# A nanobody against a bacterial OsmC family peroxiredoxin

A lone arginine, projecting from a loop beside an otherwise helical surface, distinguished the binding site on this bacterial OsmC family peroxiredoxin. Every binding verdict below came from computed structures and computed comparisons, with no experimental measurement behind it.

Target sequence: MPDVRVDLHWTGTGLEFEGGPSGGVRVRLDGNSRSAISPIQAMLLSLVGCTAADIVDILTKMRVPLDGLEVVAEGDRAPEPPRRFVRIRLVYRVHVPEDARAKVERAVALSHEKYCSVLHTLRPDVVIETAIELVP

Starting nanobody (VHH): QVQLVESGGGLVQSGDSLRLSCTASGRLDGLLVMGWYRQAPGKRRELVADIWVDGVTDYADSVKGRFTISRDNTKDTVYLQMNSLKPEDTAVYYCNAGLVGVEPEYWGKGTQVTVSS

Predicted structure:
């Protein structure tokens, strides 16, 4: 049995689709990014969702008082088909006390080096650039 | 599911040493941190020491320099070497483990450490 299963169906309109896990939450995709996020945006969003979830979980277990987290991801794509990501820049804005910088850096490093399965599913030659901004 | 089994508690005199051990078993995928908390009668449970998957350790101020946390080569077992024990160290000592993505942390049943003056 597979660990993860999703299904997807075409809505019959444009490049619009609906899918998700059996019995679970459904999401929409739009190849044209008009009525829903595109598949490439969904891939980028899944990356930051994965690292963000790790960071929240790890900082909580470090007993860091975490008041908020925003993440921005920007991806550069190759100019020719298949136009895959070649560079992704991640900016974490982490709402913590100023003295927590080292712990935040550790939490990001732990996610990126070991725990984030989405990141480790990417081609290893995708350049990942990371910035961390503390917001006291 | 994860199970934690502590051993090594007991009754000792002030100035003595004890070594606690805790062995984890079960689904250990995603293990992030293992460590020790203690609870004295009428007190809150407090962190004593922990060791993280990357080898970083933390200690409560009250035990720094006296206690050492370590991990065996398999990383399933952690040890707490407790030197220069004081009556104030008397408590039930609980093993604790946290896994990435697992909301409840796991706890052992505890082992009593009693330090007489």
């Amino acid at each position: 049995m597979p660990d993860v299963r999703v299904d997807l169906h075409w809505t019959g309109t444009g490049l619009e689709f609906e899918g998700g896990p059996s019995g679970g939450v459904r999401v929409r995709l739009d190849g044209n990014s008009r009525s829903a996020i595109s598949p490439i945006q969904a891939m980028l969003l899944s990356l930051v969702g994965c690292t963000a979830a790790d960071i929240v979980d790890i900082l909580t277990k470090m007993r860091v008082p975490l008041d908020g987290l925003e993440v921005v991801a920007e991806g550069d794509r190759a100019p020719e088909p298949p136009r895959r990501f070649v560079r992704i820049r991640l900016v974490y804005r982490v709402h913590v006390p100023e003295d927590a910088r080292a712990k935040v850096e550790r939490a990001v490093a732990l996610s990126h080096e070991k725990y984030c399965s989405v990141l480790h599913t990417l081609r290893p030659d995708v350049v990942i650039e990371t910035a961390i901004e503390l917001v006291p | 599911q994860v199970q934690l089994v502590e051993s090594g508690g007991g009754l000792v005199q002030s100035g003595d040493s004890l070594r606690l051990s805790c062995t984890a078993s079960g689904r250990l995928d995603g293990l992030l941190v293992m460590g020790w908390y203690r609870q004295a009668p009428g007190k809150r449970r407090e962190l004593v020491a922990d060791i993280w998957v990357d080898g970083v350790t933390d200690y409560a101020d009250s035990v720094k320099g006296r206690f050492t946390i370590s991990r065996d080569n398999t990383k399933d077992t952690v040890y707490l070497q407790m030197n220069s024990l004081k009556p104030e160290d008397t408590a039930v000592y609980y093993c604790n483990a946290g896994l990435v993505g697992v909301e409840p942390e796991y706890w052992g049943k505890g082992t009593q450490v009693t330090v007489s003056s």

Numbering runs sequentially along each chain, without an antibody scheme. All replacements were made in the binder, each on the running best, which was initially the starting design.

## The CDR loops along the target helices

For p.Trp52Leu/p.Leu99Gln versus the running best, predicted binding gave a large advantage to the running best. Binder Trp52 in CDR2 had rested against target Lys61 and Met62, while the Leu99 backbone in CDR3 hydrogen-bonded to Lys61. The variant could not be placed reliably, so neither replacement could be singled out.

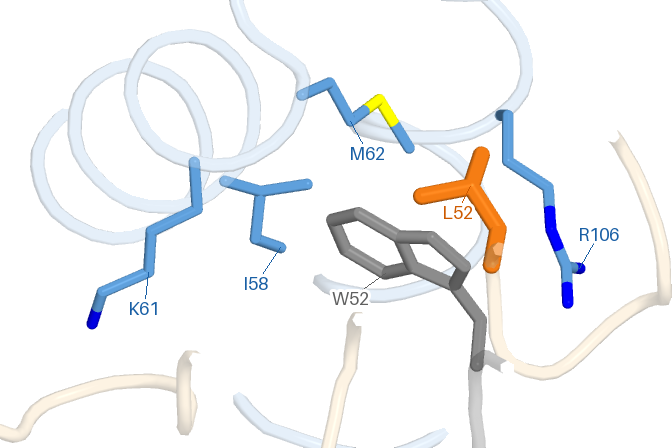
The p.Trp52Leu site beside target Ile58, Lys61, Met62 and Arg106, with the old side chain gray, the new one orange and target residues blue. Only one of the repeated predictions is pictured each time, with dashes for its possible hydrogen bonds; the description keeps to bonds found in a majority of the models.

Following p.Asp54Trp/p.Glu105Trp, the binder was expected to bind far less tightly. Its CDR2 Asp54 had formed a salt bridge with target Arg106 and leaned on Leu110, whereas its CDR3 Glu105 only grazed target Lys61. Tryptophan cannot supply that charge pairing, although no dependable pose emerged to confirm the cause.

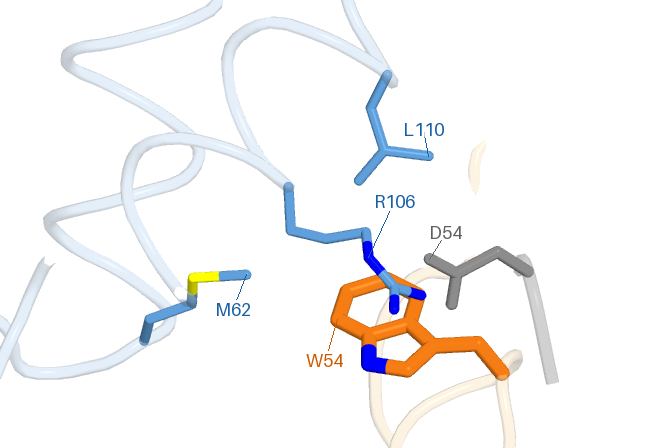
The p.Asp54Trp site with target Met62, Arg106 and Leu110.

Owing to p.Leu32Asp/p.Val53Ala, the modelled complex weakened. In CDR1, Leu32 had covered target Ile58, Lys61 and Tyr115; aspartate kept Tyr115, hydrogen-bonded to it and paired with Lys114. Binder Ala53 lost the hold that valine had on target Lys114 and Tyr115, and the salt bridge from binder Asp50 to target Arg63 disappeared. The new polar bonds apparently did not repay these losses.

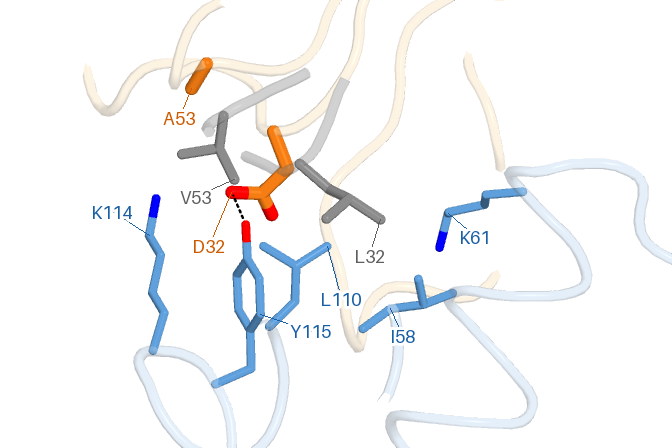
The p.Leu32Asp/p.Val53Ala sites with target Ile58, Lys61, Lys114 and Tyr115.

With p.Gly30Ala/p.Leu99Asn, the predicted advantage lay with the running best. Binder residue 30 still only brushed target Tyr115, and Asn99 retained the backbone bond to target Lys61. However, binder Leu32 and Val102 both lost contact with that lysine, suggesting an indirect disturbance of the loops.

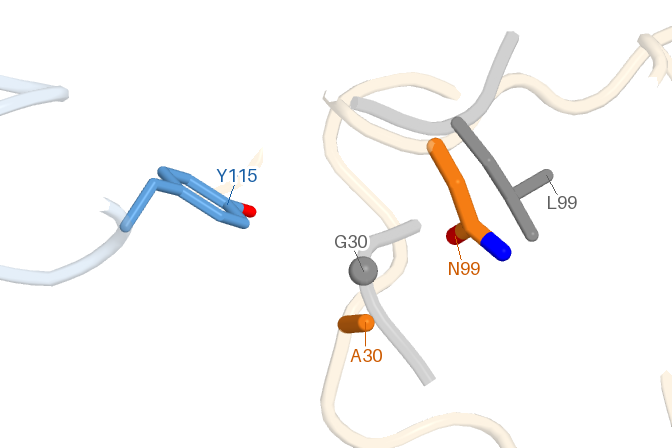
The p.Gly30Ala/p.Leu99Asn sites, shown with target Tyr115.

## CDR1 and the CDR2 turn

After p.Leu32Ile/p.Asp54Gly, binding was predicted to be much weaker, and the complex had no trustworthy arrangement. Isoleucine altered the branching of the side chain facing target Ile58, Lys61 and Tyr115, while glycine removed the partner of target Arg106. Either could have contributed.

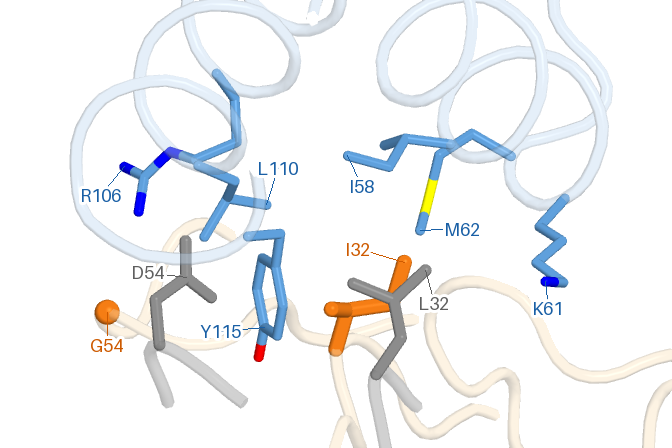
The p.Leu32Ile/p.Asp54Gly sites with target Ile58, Lys61, Arg106, Leu110 and Tyr115.

As a result of p.Leu31Phe/p.Asp54Lys, the computed complex weakened sharply, and its geometry was uncertain. Binder Leu31 had bonded to target Tyr115 through its backbone, which phenylalanine could in principle also do. Lysine would put a positive charge beside target Arg106, making repulsion a plausible but unproven cause.

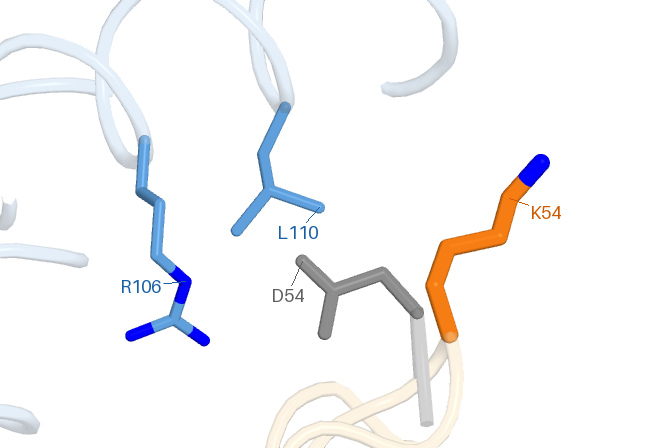
The p.Asp54Lys variant laid onto the earlier pose, beside target Arg106 and Leu110.

Comparing p.Leu32Asn/p.Asp54Thr with the running best, the prediction strongly favored the running best. No credible binding mode was found. Asparagine offered less nonpolar surface to target Ile58 and Tyr115, and threonine offered no charge to Arg106, so both ends of the contact may have suffered.

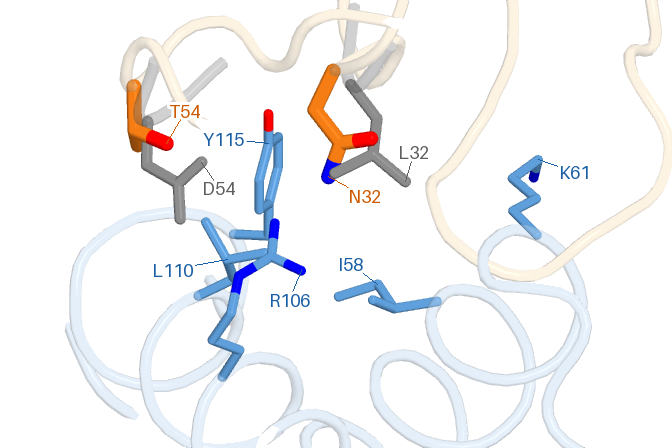
The p.Leu32Asn/p.Asp54Thr variant laid onto the earlier pose, with target Ile58, Arg106 and Tyr115.

## CDR3 opposite target Asp54 and Asp57

Following p.Gly101Asp, the binder was expected to bind less tightly. Its backbone hydrogen bond to target Asp57 survived, but the added carboxylate sat close to target Asp54 and Asp57. Repulsion between like charges was the likely penalty.

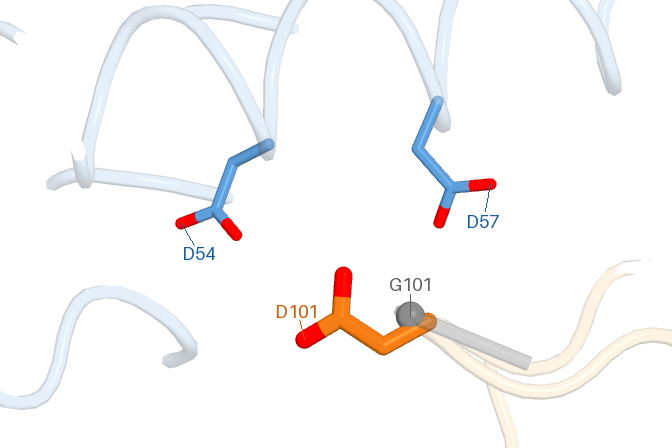
The p.Gly101Asp site with target Asp54 and Asp57.

Owing to p.Val100Lys, the modelled complex loosened. Lysine preserved valine's contact with target Tyr115 and added a salt bridge to target Asp54. Elsewhere, binder Glu105 replaced Asp50 as the partner of target Arg63, and binder Val53 left target Lys114. Complementary charge at this position apparently did not offset the rearrangement.

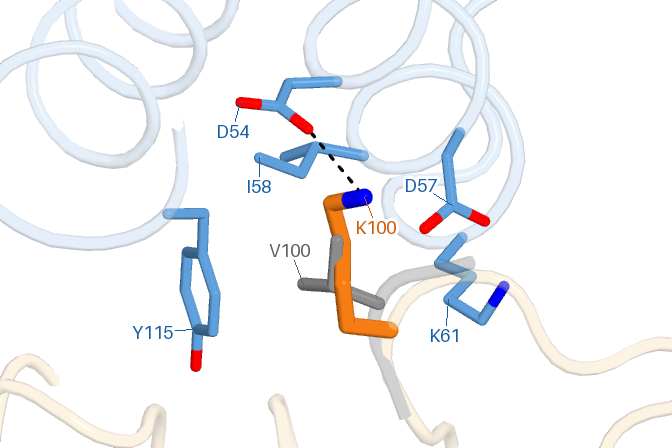
The p.Val100Lys site with target Asp54, Asp57, Ile58 and Tyr115.

For p.Gly101Ala, predicted binding favored the running best. Alanine kept the backbone bond to target Asp57 and gained nothing, while binder Val53 slipped from target Lys114. These contacts did not clearly explain the decline.

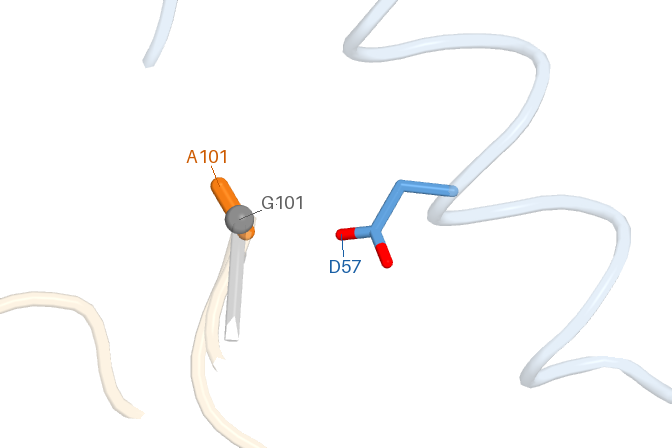
The p.Gly101Ala site with target Asp57.

## CDR2 over target Met62

After p.Trp52Tyr/p.Val53Thr, the binder was predicted to hold the target less tightly. Its Tyr52 kept target Met62 but exchanged Lys61 for Arg106, and its Thr53 traded packing on target Lys114 and Tyr115 for a hydrogen bond to Tyr115. Binder Asp58 also gained a salt bridge to target Lys103. Hydroxyl groups may have been costly to bury here, though their effects were not separated.

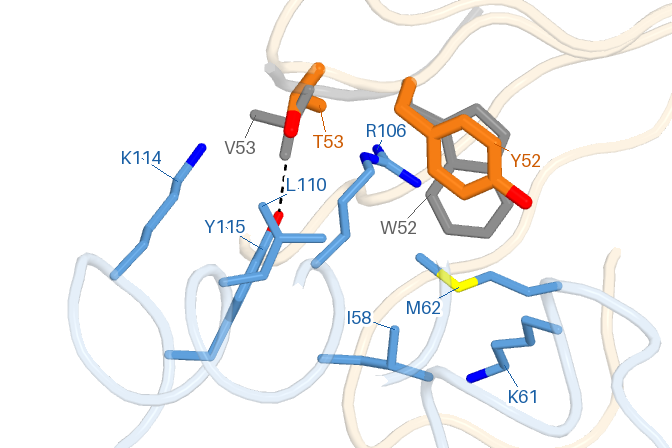
The p.Trp52Tyr/p.Val53Thr sites with target Lys61, Met62, Arg106, Lys114 and Tyr115.

Through p.Trp52Phe, the computed complex strengthened, and this variant became the running best. Phenylalanine stayed on target Met62 while giving up Lys61. Binder Asp58 now paired with target Arg63 and binder Val100 reached target Ile58, although binder Val53 lost Lys114 and Tyr115. The smaller ring perhaps let neighboring residues settle more favorably.

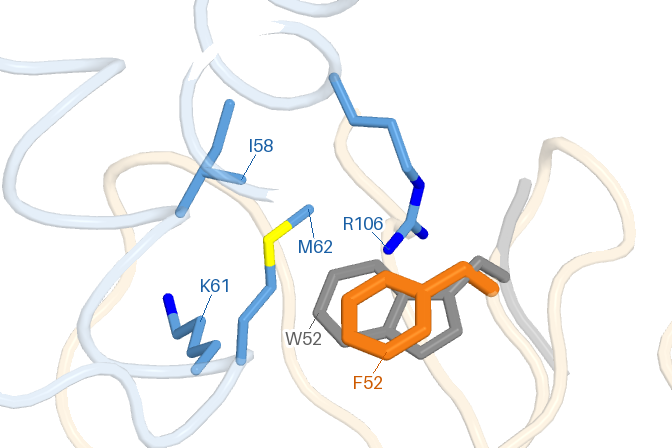
The p.Trp52Phe site with target Ile58, Lys61, Met62 and Arg106.

## Charge and packing in CDR3 and CDR2

For p.Gly101Arg/p.Glu103Arg versus the running best, the predicted advantage went to the variant, which was carried forward. Binder Arg101 kept the backbone bond to target Asp57, lay along Ala53, Asp54 and Asp57, and formed a salt bridge with target Asp54. Binder Arg103 just reached Asp57, where glutamate had made no lasting contact. Together they probably suited CDR3 better to this acidic patch.

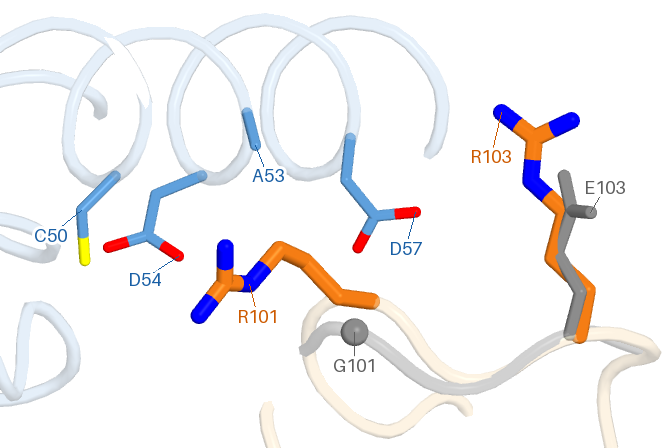
The p.Gly101Arg/p.Glu103Arg sites with target Ala53, Asp54 and Asp57.

Following p.Asp58Glu/p.Val100Ile, the binder was expected to bind more tightly, and it became the running best. The longer Glu58 in CDR2 retained target Arg63 and also paired with Lys103. Binder Ile100 met target Asp54, Ile58 and Tyr115, as valine had by then, and binder Val53 regained target Lys114 and Tyr115. Longer reach, fuller packing or both may have helped.

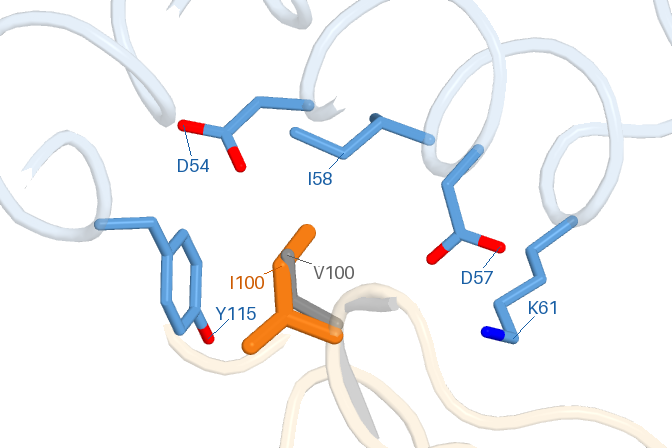
The p.Val100Ile site with target Asp54, Ile58 and Tyr115.

Owing to p.Arg101His/p.Val102Leu, the modelled complex weakened. Histidine made a hydrogen bond to target Asp54 in place of arginine's salt bridge, while Leu102 kept the backbone bond to target Lys61. Binder Arg103 lost the salt bridge to target Asp57 that it held in the running best. Since histidine is mostly neutral, poorer charge matching was a reasonable explanation.

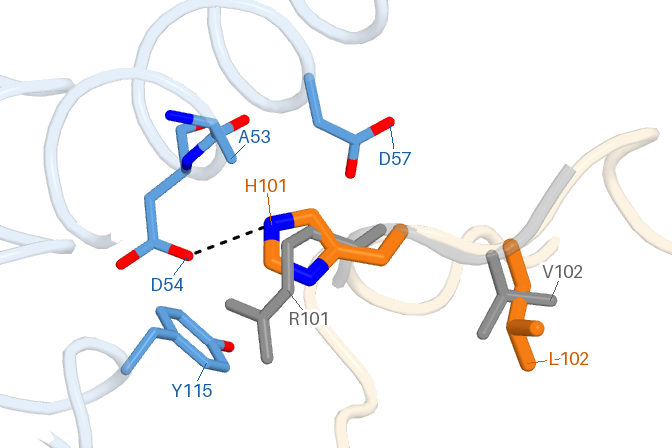
The p.Arg101His/p.Val102Leu sites with target Ala53, Asp54, Asp57 and Tyr115.

## CDR2 near target Met62, Arg106 and Leu110

With p.Asp54Leu/p.Leu99Glu, the binding prediction favored the running best. Binder Leu54 still touched target Leu110 but could not pair with Arg106, and Glu99 preserved the backbone bond to target Lys61. The bonds from binder Leu31 to target Tyr115 and binder Arg103 to target Asp57 also vanished. The Arg106 salt bridge thus seemed useful, though a pose could form without it.

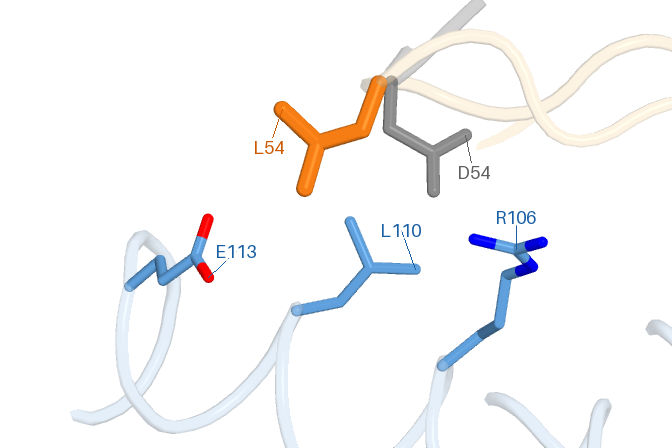
The p.Asp54Leu site with target Arg106, Leu110 and Glu113.

After p.Phe52Ile, binding was predicted to be far weaker. Isoleucine still contacted target Met62, and only the salt bridge from binder Arg103 to target Asp57 was lost. That hardly accounted for so large a drop; a flat ring may fit the methionine better than a branched chain.

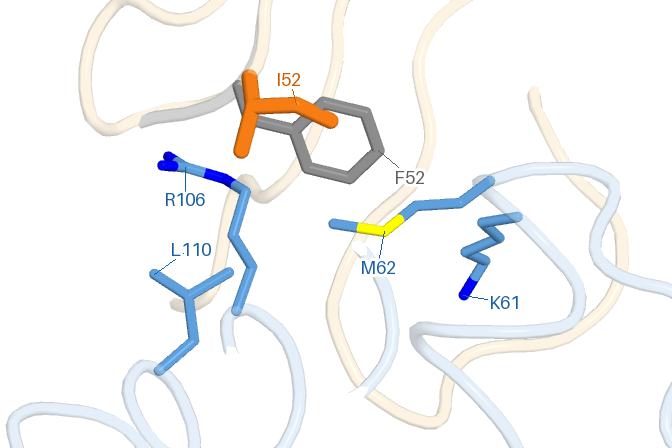
The p.Phe52Ile site with target Lys61, Met62, Arg106 and Leu110.

As a result of p.Phe52Val, the computed complex weakened greatly. Valine left target Met62 for Arg106 and Leu110, and binder Val53 lost target Tyr115. Taken with the isoleucine variant, this suggested that hydrophobicity alone was insufficient at binder position 52.

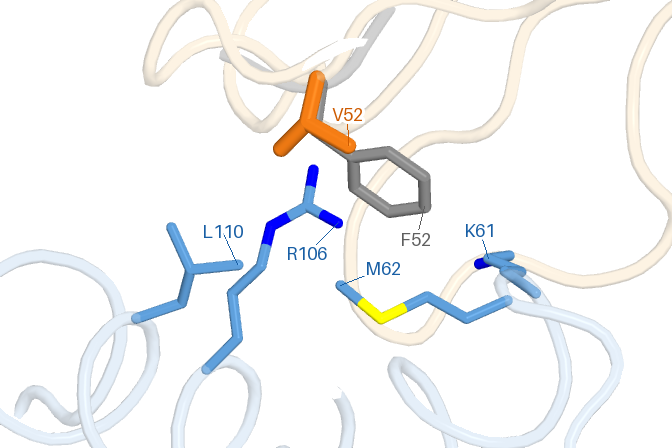
The p.Phe52Val site with target Lys61, Met62, Arg106 and Leu110.

## What the target asks of a binder

The best design overall carried p.Trp52Phe/p.Asp58Glu/p.Val100Ile/p.Gly101Arg/p.Glu103Arg. It was predicted to bind far better than the starting nanobody, with a confidently modelled interface.

Final sequence: QVQLVESGGGLVQSGDSLRLSCTASGRLDGLLVMGWYRQAPGKRRELVADIFVDGVTEYADSVKGRFTISRDNTKDTVYLQMNSLKPEDTAVYYCNAGLIRVRPEYWGKGTQVTVSS

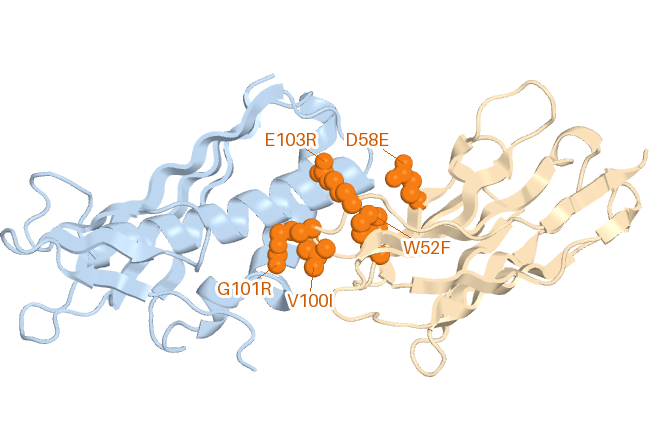
The final complex, with the target pale blue, the binder pale orange and side chains that differ from the start as orange spheres.

At the center, the predictions favored nonpolar side chains: binder Phe52 on target Met62, with binder Leu32, Val53 and Ile100 gathered around target Tyr115. The preference for phenylalanine was the best supported, because single replacements isolated it. Backbone hydrogen bonds from binder residues 31, 99, 101 and 102 secured target Tyr115, Lys61 and Asp57.

Around that center, they favored complementary charges. Binder Asp50 and Glu58, aided by framework Tyr37 and Leu47, surrounded target Arg63, with Glu58 also reaching Lys103, and binder Asp54 paired with target Arg106. Binder Arg101 and Arg103 faced target Asp54 and Asp57. These charge preferences rested mostly on paired replacements, and binder Asp50 was never varied.

The predictions argued against branched aliphatic residues at binder position 52, lysine at 100, and aspartate or alanine at 101. More tentatively, they disfavored polar residues at 32 and 53, replacing Leu99, and removing the acid at 54. A new salt bridge was not enough when contacts elsewhere were lost in making it.